The surface that the binder covered on the Rieske iron-sulfur subunit of the Streptomyces cytochrome bc1 complex was made largely of loops. One offered prolines, a threonine and a valine, another a histidine, and a serine-rich stretch lay alongside. The binder was a helical minibinder of 79 residues. All structures and outcomes here were computed, and no affinity was measured.

Target sequence: MSGSDDLRRRTVLRGAALTPVAGLALTGCAGAEDDRDSSSGTPQPGTALGPESDVPAGGSKVFDQQKVVVSRTEDGALKAWSTVCTHAGCVMTQLEGTTITCGCHGSRFDAANGQVLNPPATVPLTEVPVKVENGKIVTAEAS

Starting binder sequence: MTLEELKEESYRKAEEKEGDEAMIYWYQYGAILNLEKYRETSDPKKRERLLRNLDYQIEQLYKYGWGEFAERMIEEIKQ

Predicted complex (target, then binder):
């Protein structure tokens, strides 16, 4: 019973991954260009967002150009999330405190942890790994 | 019931119900919506994002005891 459920879930993930990759047959010697930047809704690693001082302890800030919201815990840790709403893919820009709101259908998320606060979205925001380099917040490789 | 009929009913039920019951209908609605969008696009980046969202929603549907509908979504994805 449990083995069947695991296989079904893994089959879904494998089918999805293989299908999108197969659909990129344009990558052969044809020289087709591919828009990598929107594949996951997150910026390339190594992208500078802005000064870390823009995000005080307990605060959040949207970096509109990169479609990332960054929050800092009271202990000083930075967490960042995609501003692409998981309901219908609208880019969110409305931040009040640590609550980010989608202007399309009213979904709301906690920018501190990416969790859904209000439907119709039901999926948490995608995390964007970040680090501080030379006083700036920079996107990092996923571990 | 067709997926379109289920989608519309799920939205109405989600707004009508409270607590966990409302969330179950939101997951059902969201899964159907993501499947529709997945079928409508050939953009591999959008398909990957939509399937990630679908996987999460399917997992929640199993957790809430709606495994039969979760399995229907898995079958629909394969088509």

In the starting model, the binder's second helix set Trp26 against target Pro119 and Pro120, Tyr27 against Thr122, and Tyr29 and Leu33 against His87. From its third helix, Asn53, Tyr56 and Gln57 gathered around target Val123. Each mutant was made from the best design so far and compared with it.

The Y29F/D55G mutant, set against the starting design, was a weaker predicted binder. Binder Tyr29 had hydrogen-bonded to target His87, whereas phenylalanine, lacking the hydroxyl, only grazed it. Gly55 gave up the contact of Asp55 with target Leu13, and glycine also tends to loosen a helix. The binder settled in a different pose, and either edit could have been responsible.

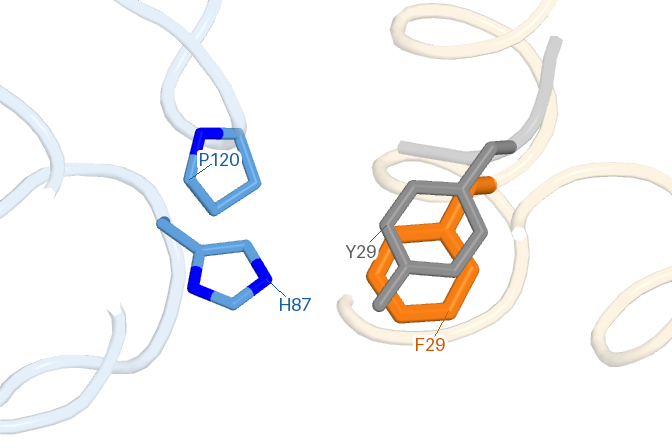
Y29F with target His87 and Pro120; in the close-ups, the old side chain is gray, the new one orange and target residues blue. In every panel, a dashed line is a polar contact in that particular model; the description keeps to bonds found in a majority of the models.

Next to the starting design, N53L/E59M was predicted to bind far worse. Binder Asn53 had hydrogen-bonded to the backbone of target Thr86 while resting on Val123, and Glu59 had no regular partner. The mutant could not be placed reliably on the target. Leucine cannot make that hydrogen bond, a plausible cause, although the edits were not separated.

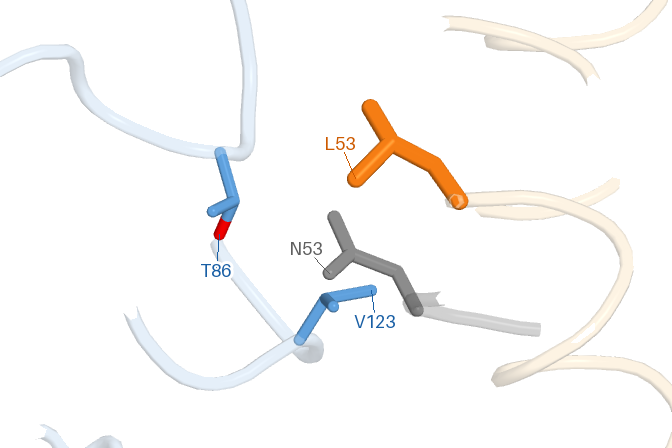
N53L with target Thr86 and Val123.

Swapped into the starting design, W26Q/Y64S severely impaired predicted binding, and no credible complex emerged. Binder Trp26 had lain against target Pro119 and Pro120. Proline rings pack well on an aromatic face, which glutamine cannot supply. Tyr64 had no steady contact with the target, but its replacement may also have mattered.

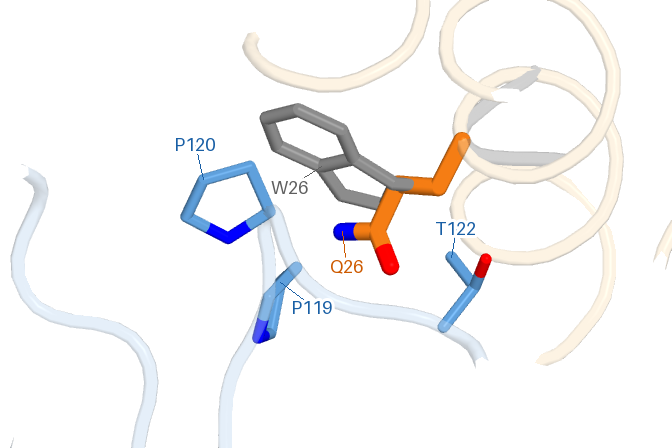
W26Q, laid onto the earlier design's pose, with target Pro119, Pro120 and Thr122.

Y27W underperformed the starting design in the predictions. On the binder's second helix, the new tryptophan kept the tyrosine's packing on target Thr122 and added a hydrogen bond to its backbone. The pose shifted, and binder Trp26 reached Thr122 too. These added contacts did not explain the decline.

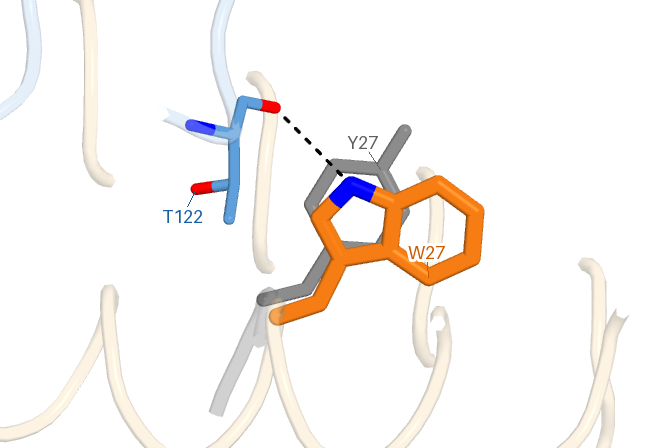
Y27W with target Thr122.

When Y56W was modeled, the complex was greatly destabilized. Binder Tyr56 had packed on target Val123 and Pro124, but with tryptophan no dependable pose was found. Since this edit came alone, aromatic character was evidently not enough. The site may have needed the smaller ring of tyrosine, or its hydroxyl.

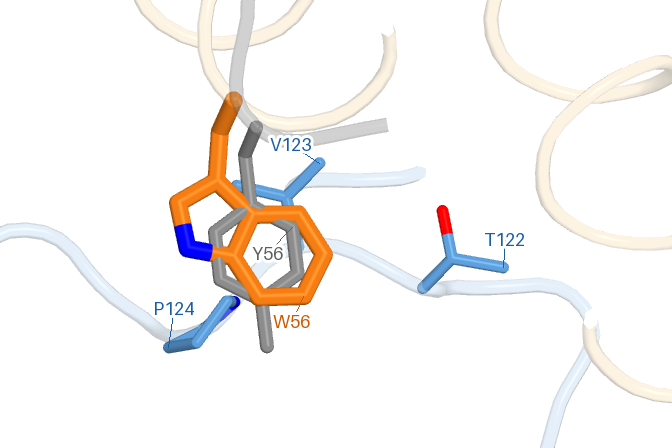
Y56W with target Thr122, Val123 and Pro124.

For K46R, predicted affinity rose relative to the starting design. Neither lysine nor arginine at this position in the binder's third helix held a steady target contact. The pose shifted, however, and binder Arg52 now packed on and hydrogen-bonded to target Thr126, so the benefit may have been indirect. K46R was carried forward as the best design so far.

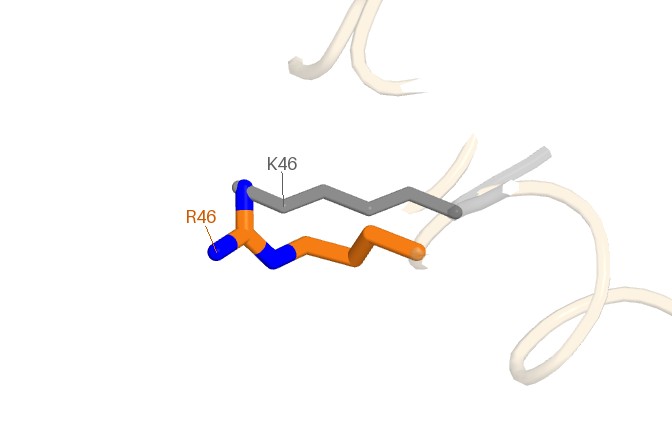
K46R, with no target residue close enough to be drawn.

The R49N/I74L mutant, set against the K46R design, was a much weaker predicted binder. Binder Arg49 had rested on target Ser40, while the shorter asparagine met Ser39 and hydrogen-bonded to its backbone. In the fourth helix, Leu74 lost the contact of Ile74 with target Val12. As the pose shifted, binder Lys37 left target Ala88 and Arg52 stopped packing on Thr126. These scattered losses could not be assigned to either edit.

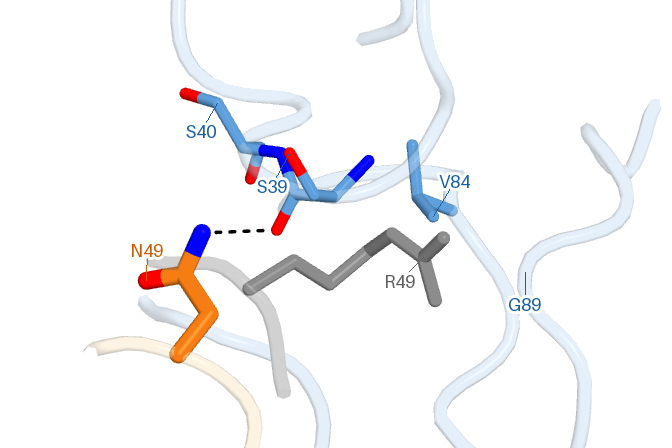
R49N with target Ser39, Ser40, Val84 and Gly89.

Next to the best design so far, L33F was predicted to bind better. Binder Leu33 had packed on target His87 alone, whereas phenylalanine also covered Ala88, its broad ring probably suiting the flat imidazole and neighboring methyl group. In the shifted pose, binder Asn53 regained its hydrogen bond to the Thr86 backbone, which had lapsed in the K46R design. The improvement came although binder Lys37 left Ala88 and Arg52 left Thr126. L33F was kept alongside K46R.

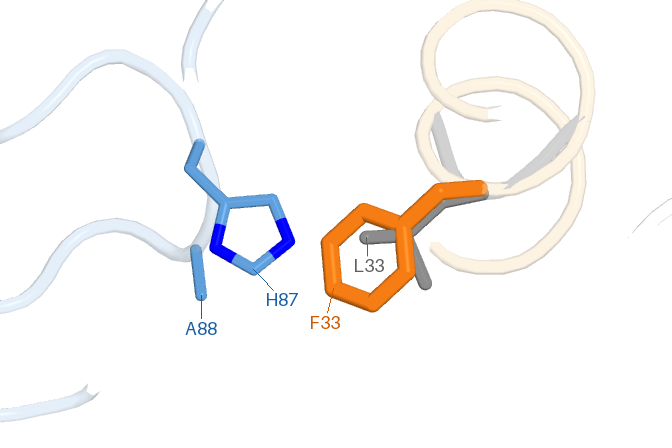
L33F, the old binder laid onto the new pose, with target His87 and Ala88.

Introduced into this K46R/L33F design, E15K did not appreciably alter predicted binding. The position, in the binder's first helix, had no lasting target contact with either charge, which probably explained the tolerance despite a shift in pose. The edit was not kept.

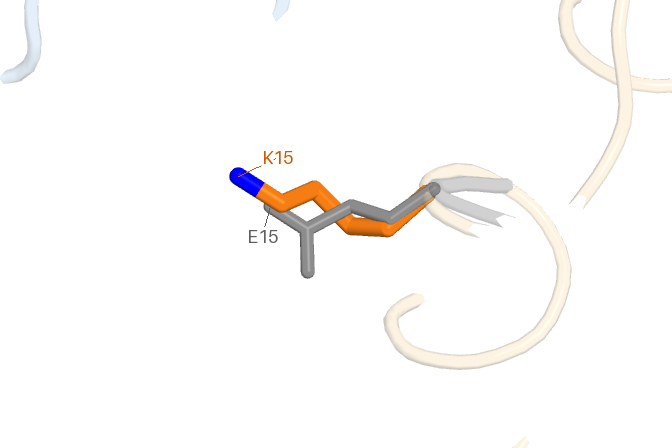
E15K, the old binder laid onto the new pose, with no target residue close enough to be drawn.

E68K roughly matched the best design so far in the predictions. Neither side chain engaged the target from this position in the binder's fourth helix. A shift in pose let binder Arg46 hydrogen-bond to the backbone of target Asp37, but without a clear benefit, and Glu68 stayed.

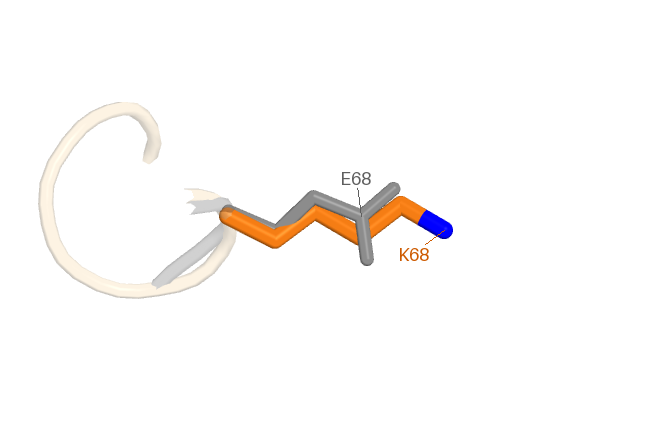
E68K, the old binder laid onto the new pose, with no target residue close enough to be drawn.

When E71D was modeled, the stability of the complex was essentially unaffected. Binder Glu71 had been near the like-charged target Asp5 at the start, but by now had no steady partner. Aspartate, shorter and equally charged, found none as the pose shifted, and was not adopted.

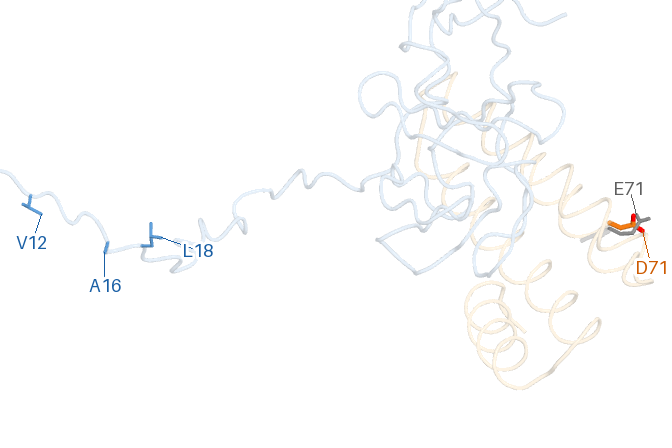
E71D with target Val12, Ala16 and Leu18.

For L51M/W66T, predicted affinity stayed about level. Binder Leu51, in the third helix, had only brushed target Leu24, and methionine lost even that. Loop position 66 made no steady contact as tryptophan or threonine. The pose shifted, but little had apparently been at stake, and neither edit was retained.

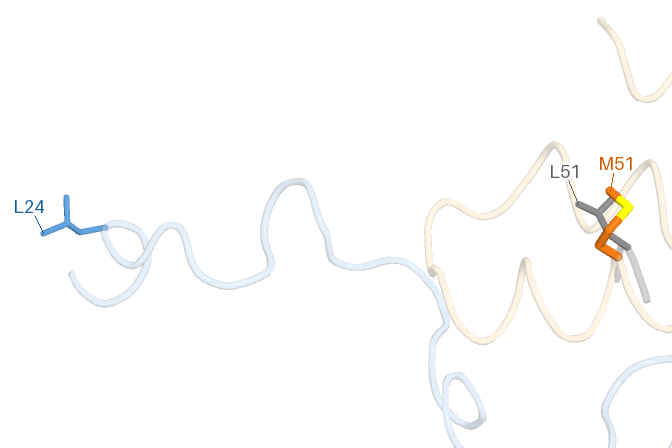
L51M with target Leu24.

The Y56R mutant, set against the best design so far, was a far weaker predicted binder and had no trustworthy pose. A flexible, charged side chain had replaced the binder ring lying on nonpolar target Val123 and Pro124. Together with Y56W, this suggested that the patch favored both the shape and the chemistry of tyrosine.

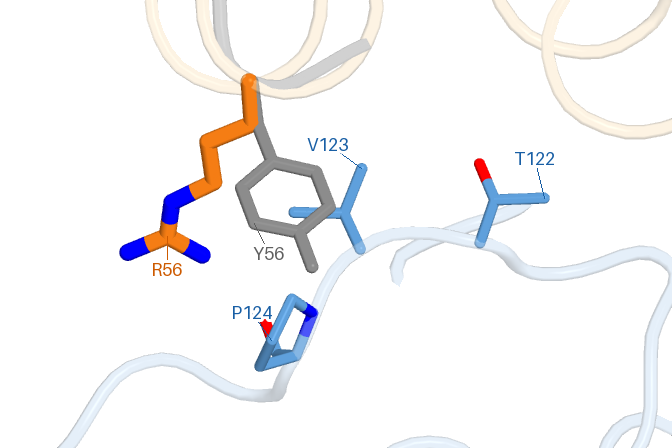
Y56R, laid onto the earlier design's pose, with target Thr122, Val123 and Pro124.

Next to the best design so far, W26H/F33T was predicted to bind far worse, with no well-defined complex. Histidine offered a smaller, more polar ring to target Pro119 and Pro120, and threonine was probably too short to cover His87 and Ala88. Both binder positions lost packing surface at once, so their shares remained unknown.

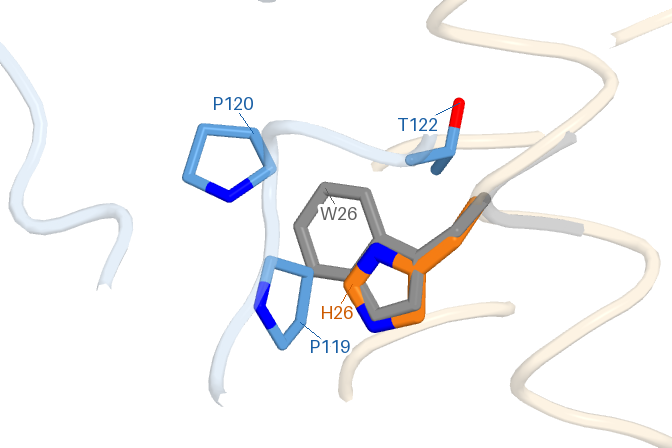
W26H, laid onto the earlier design's pose, with target Pro119, Pro120 and Thr122.

Swapped into the best design so far, N53V/Y62I sharply impaired predicted binding and left the pose uncertain. Like leucine before it, valine lacked the amide with which binder Asn53 bonded to the target Thr86 backbone. Tyr62 had no regular target contact, although introducing two beta-branched residues may also have strained the binder's third helix.

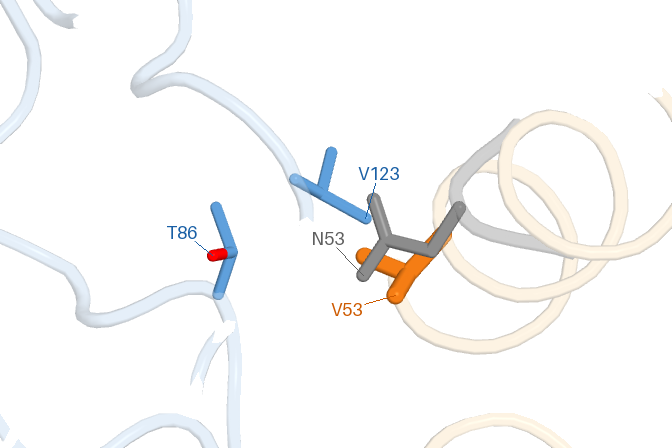
N53V with target Thr86 and Val123.

R49L fell short of the best design so far in the predictions. Binder Arg49 had by now formed a salt bridge with target Asp37, whereas leucine merely skimmed Thr126. Binder Arg52 recovered its hydrogen bond to Thr126 in the shifted pose, but this apparently did not compensate. Both replacements tried at position 49 had removed a long, positively charged side chain.

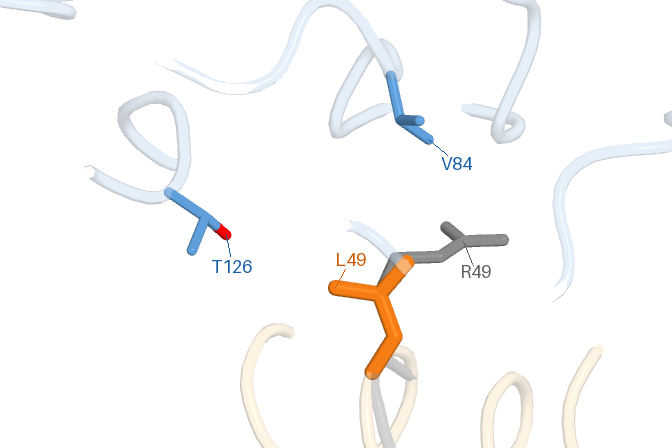
R49L, the old binder laid onto the new pose, with target Val84 and Thr126.

When I77M was modeled, the complex was about as stable as before, though the pose shifted. Neither hydrophobic side chain, near the end of the binder's fourth helix, made steady contact with the target. Ile77 was left in place.

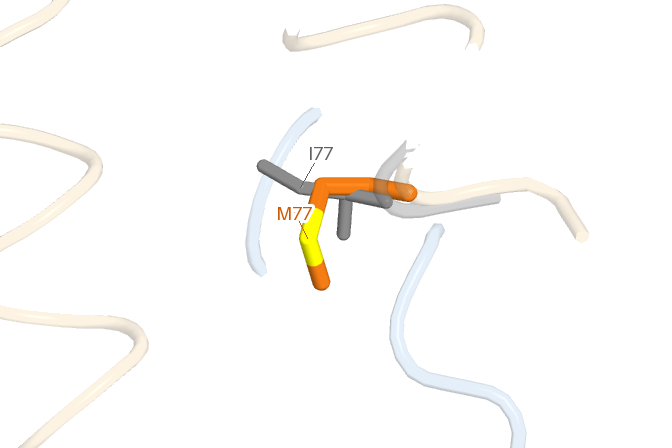
I77M, the old binder laid onto the new pose, with no target residue close enough to be drawn.

For E40K/D43Q, predicted affinity rose above that of the best design so far. Neither original binder residue had held a target contact, nor did Lys40, but Gln43, in the loop between the second and third helices, hydrogen-bonded to target Ser39. The pose shifted, giving binder Lys37 a salt bridge to target Asp37, Arg46 a hydrogen bond to the Asp37 backbone, and Arg49 a contact with Val84. Removing two negative charges and adding a positive one plausibly eased the approach to Asp37. Neither edit was tested alone, and both were carried forward.

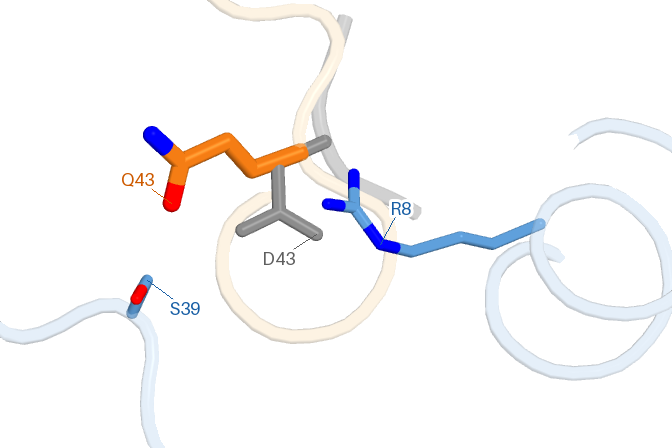
D43Q, the old binder laid onto the new pose, with target Arg8 and Ser39.

The Q43E/N53A mutant, set against that design, was a much weaker predicted binder and took a different pose. Binder Glu43 lost the hydrogen bond to target Ser39, scarcely touching it, and restored a negative charge to the loop. Ala53 still packed on target Val123 but could not bond to the Thr86 backbone. Either loss, or both, might have explained the result.

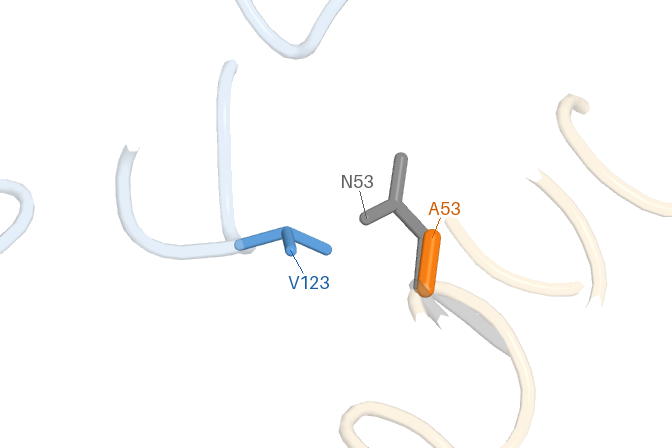
N53A, the old binder laid onto the new pose, with target Val123.

The best design overall carried L33F/E40K/D43Q/K46R. It was predicted to bind far better than the starting design, and its interface was modeled with confidence.

Final binder sequence: MTLEELKEESYRKAEEKEGDEAMIYWYQYGAIFNLEKYRKTSQPKRRERLLRNLDYQIEQLYKYGWGEFAERMIEEIKQ

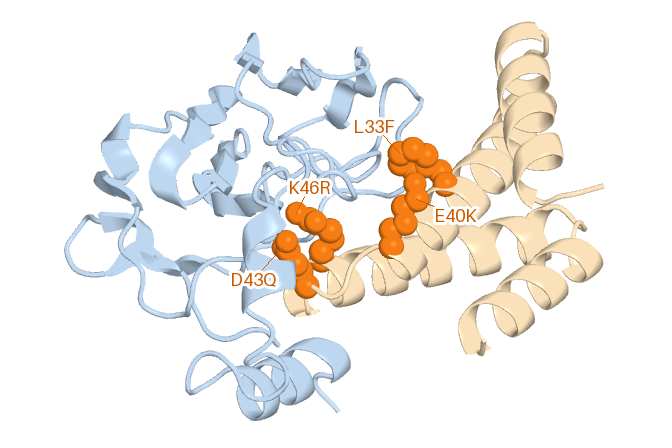
The whole final complex, with the target pale blue, the binder pale orange and side chains that differ from the start as orange spheres.

For this target, the predictions favored aromatic side chains of particular sizes on the loops: binder Trp26 on target Pro119 and Pro120, Tyr27 on Thr122, Tyr56 on Val123 and Pro124, and Phe33 on His87 and Ala88. Hydrogen bonds ran among them, from binder Tyr29 to His87, Asn53 to the Thr86 backbone and Gln57 to Thr122. Around target Asp37, they favored positive charge from binder Lys37, Arg46 and Arg49, all salt-bridged to it in the final model, with neutral Gln43 bonding to Ser39.

The predictions argued against tryptophan at binder position 27, tryptophan or arginine at 56, and leucine at 49. They also disfavored smaller polar residues at 26, nonpolar residues at 53, loss of the hydroxyl at 29 and an acid at 43, although that evidence came from paired edits and Gln57 was never varied. Edits at binder positions 15, 51, 66, 68, 71 and 77, with little or no target contact, left predicted binding about where it was.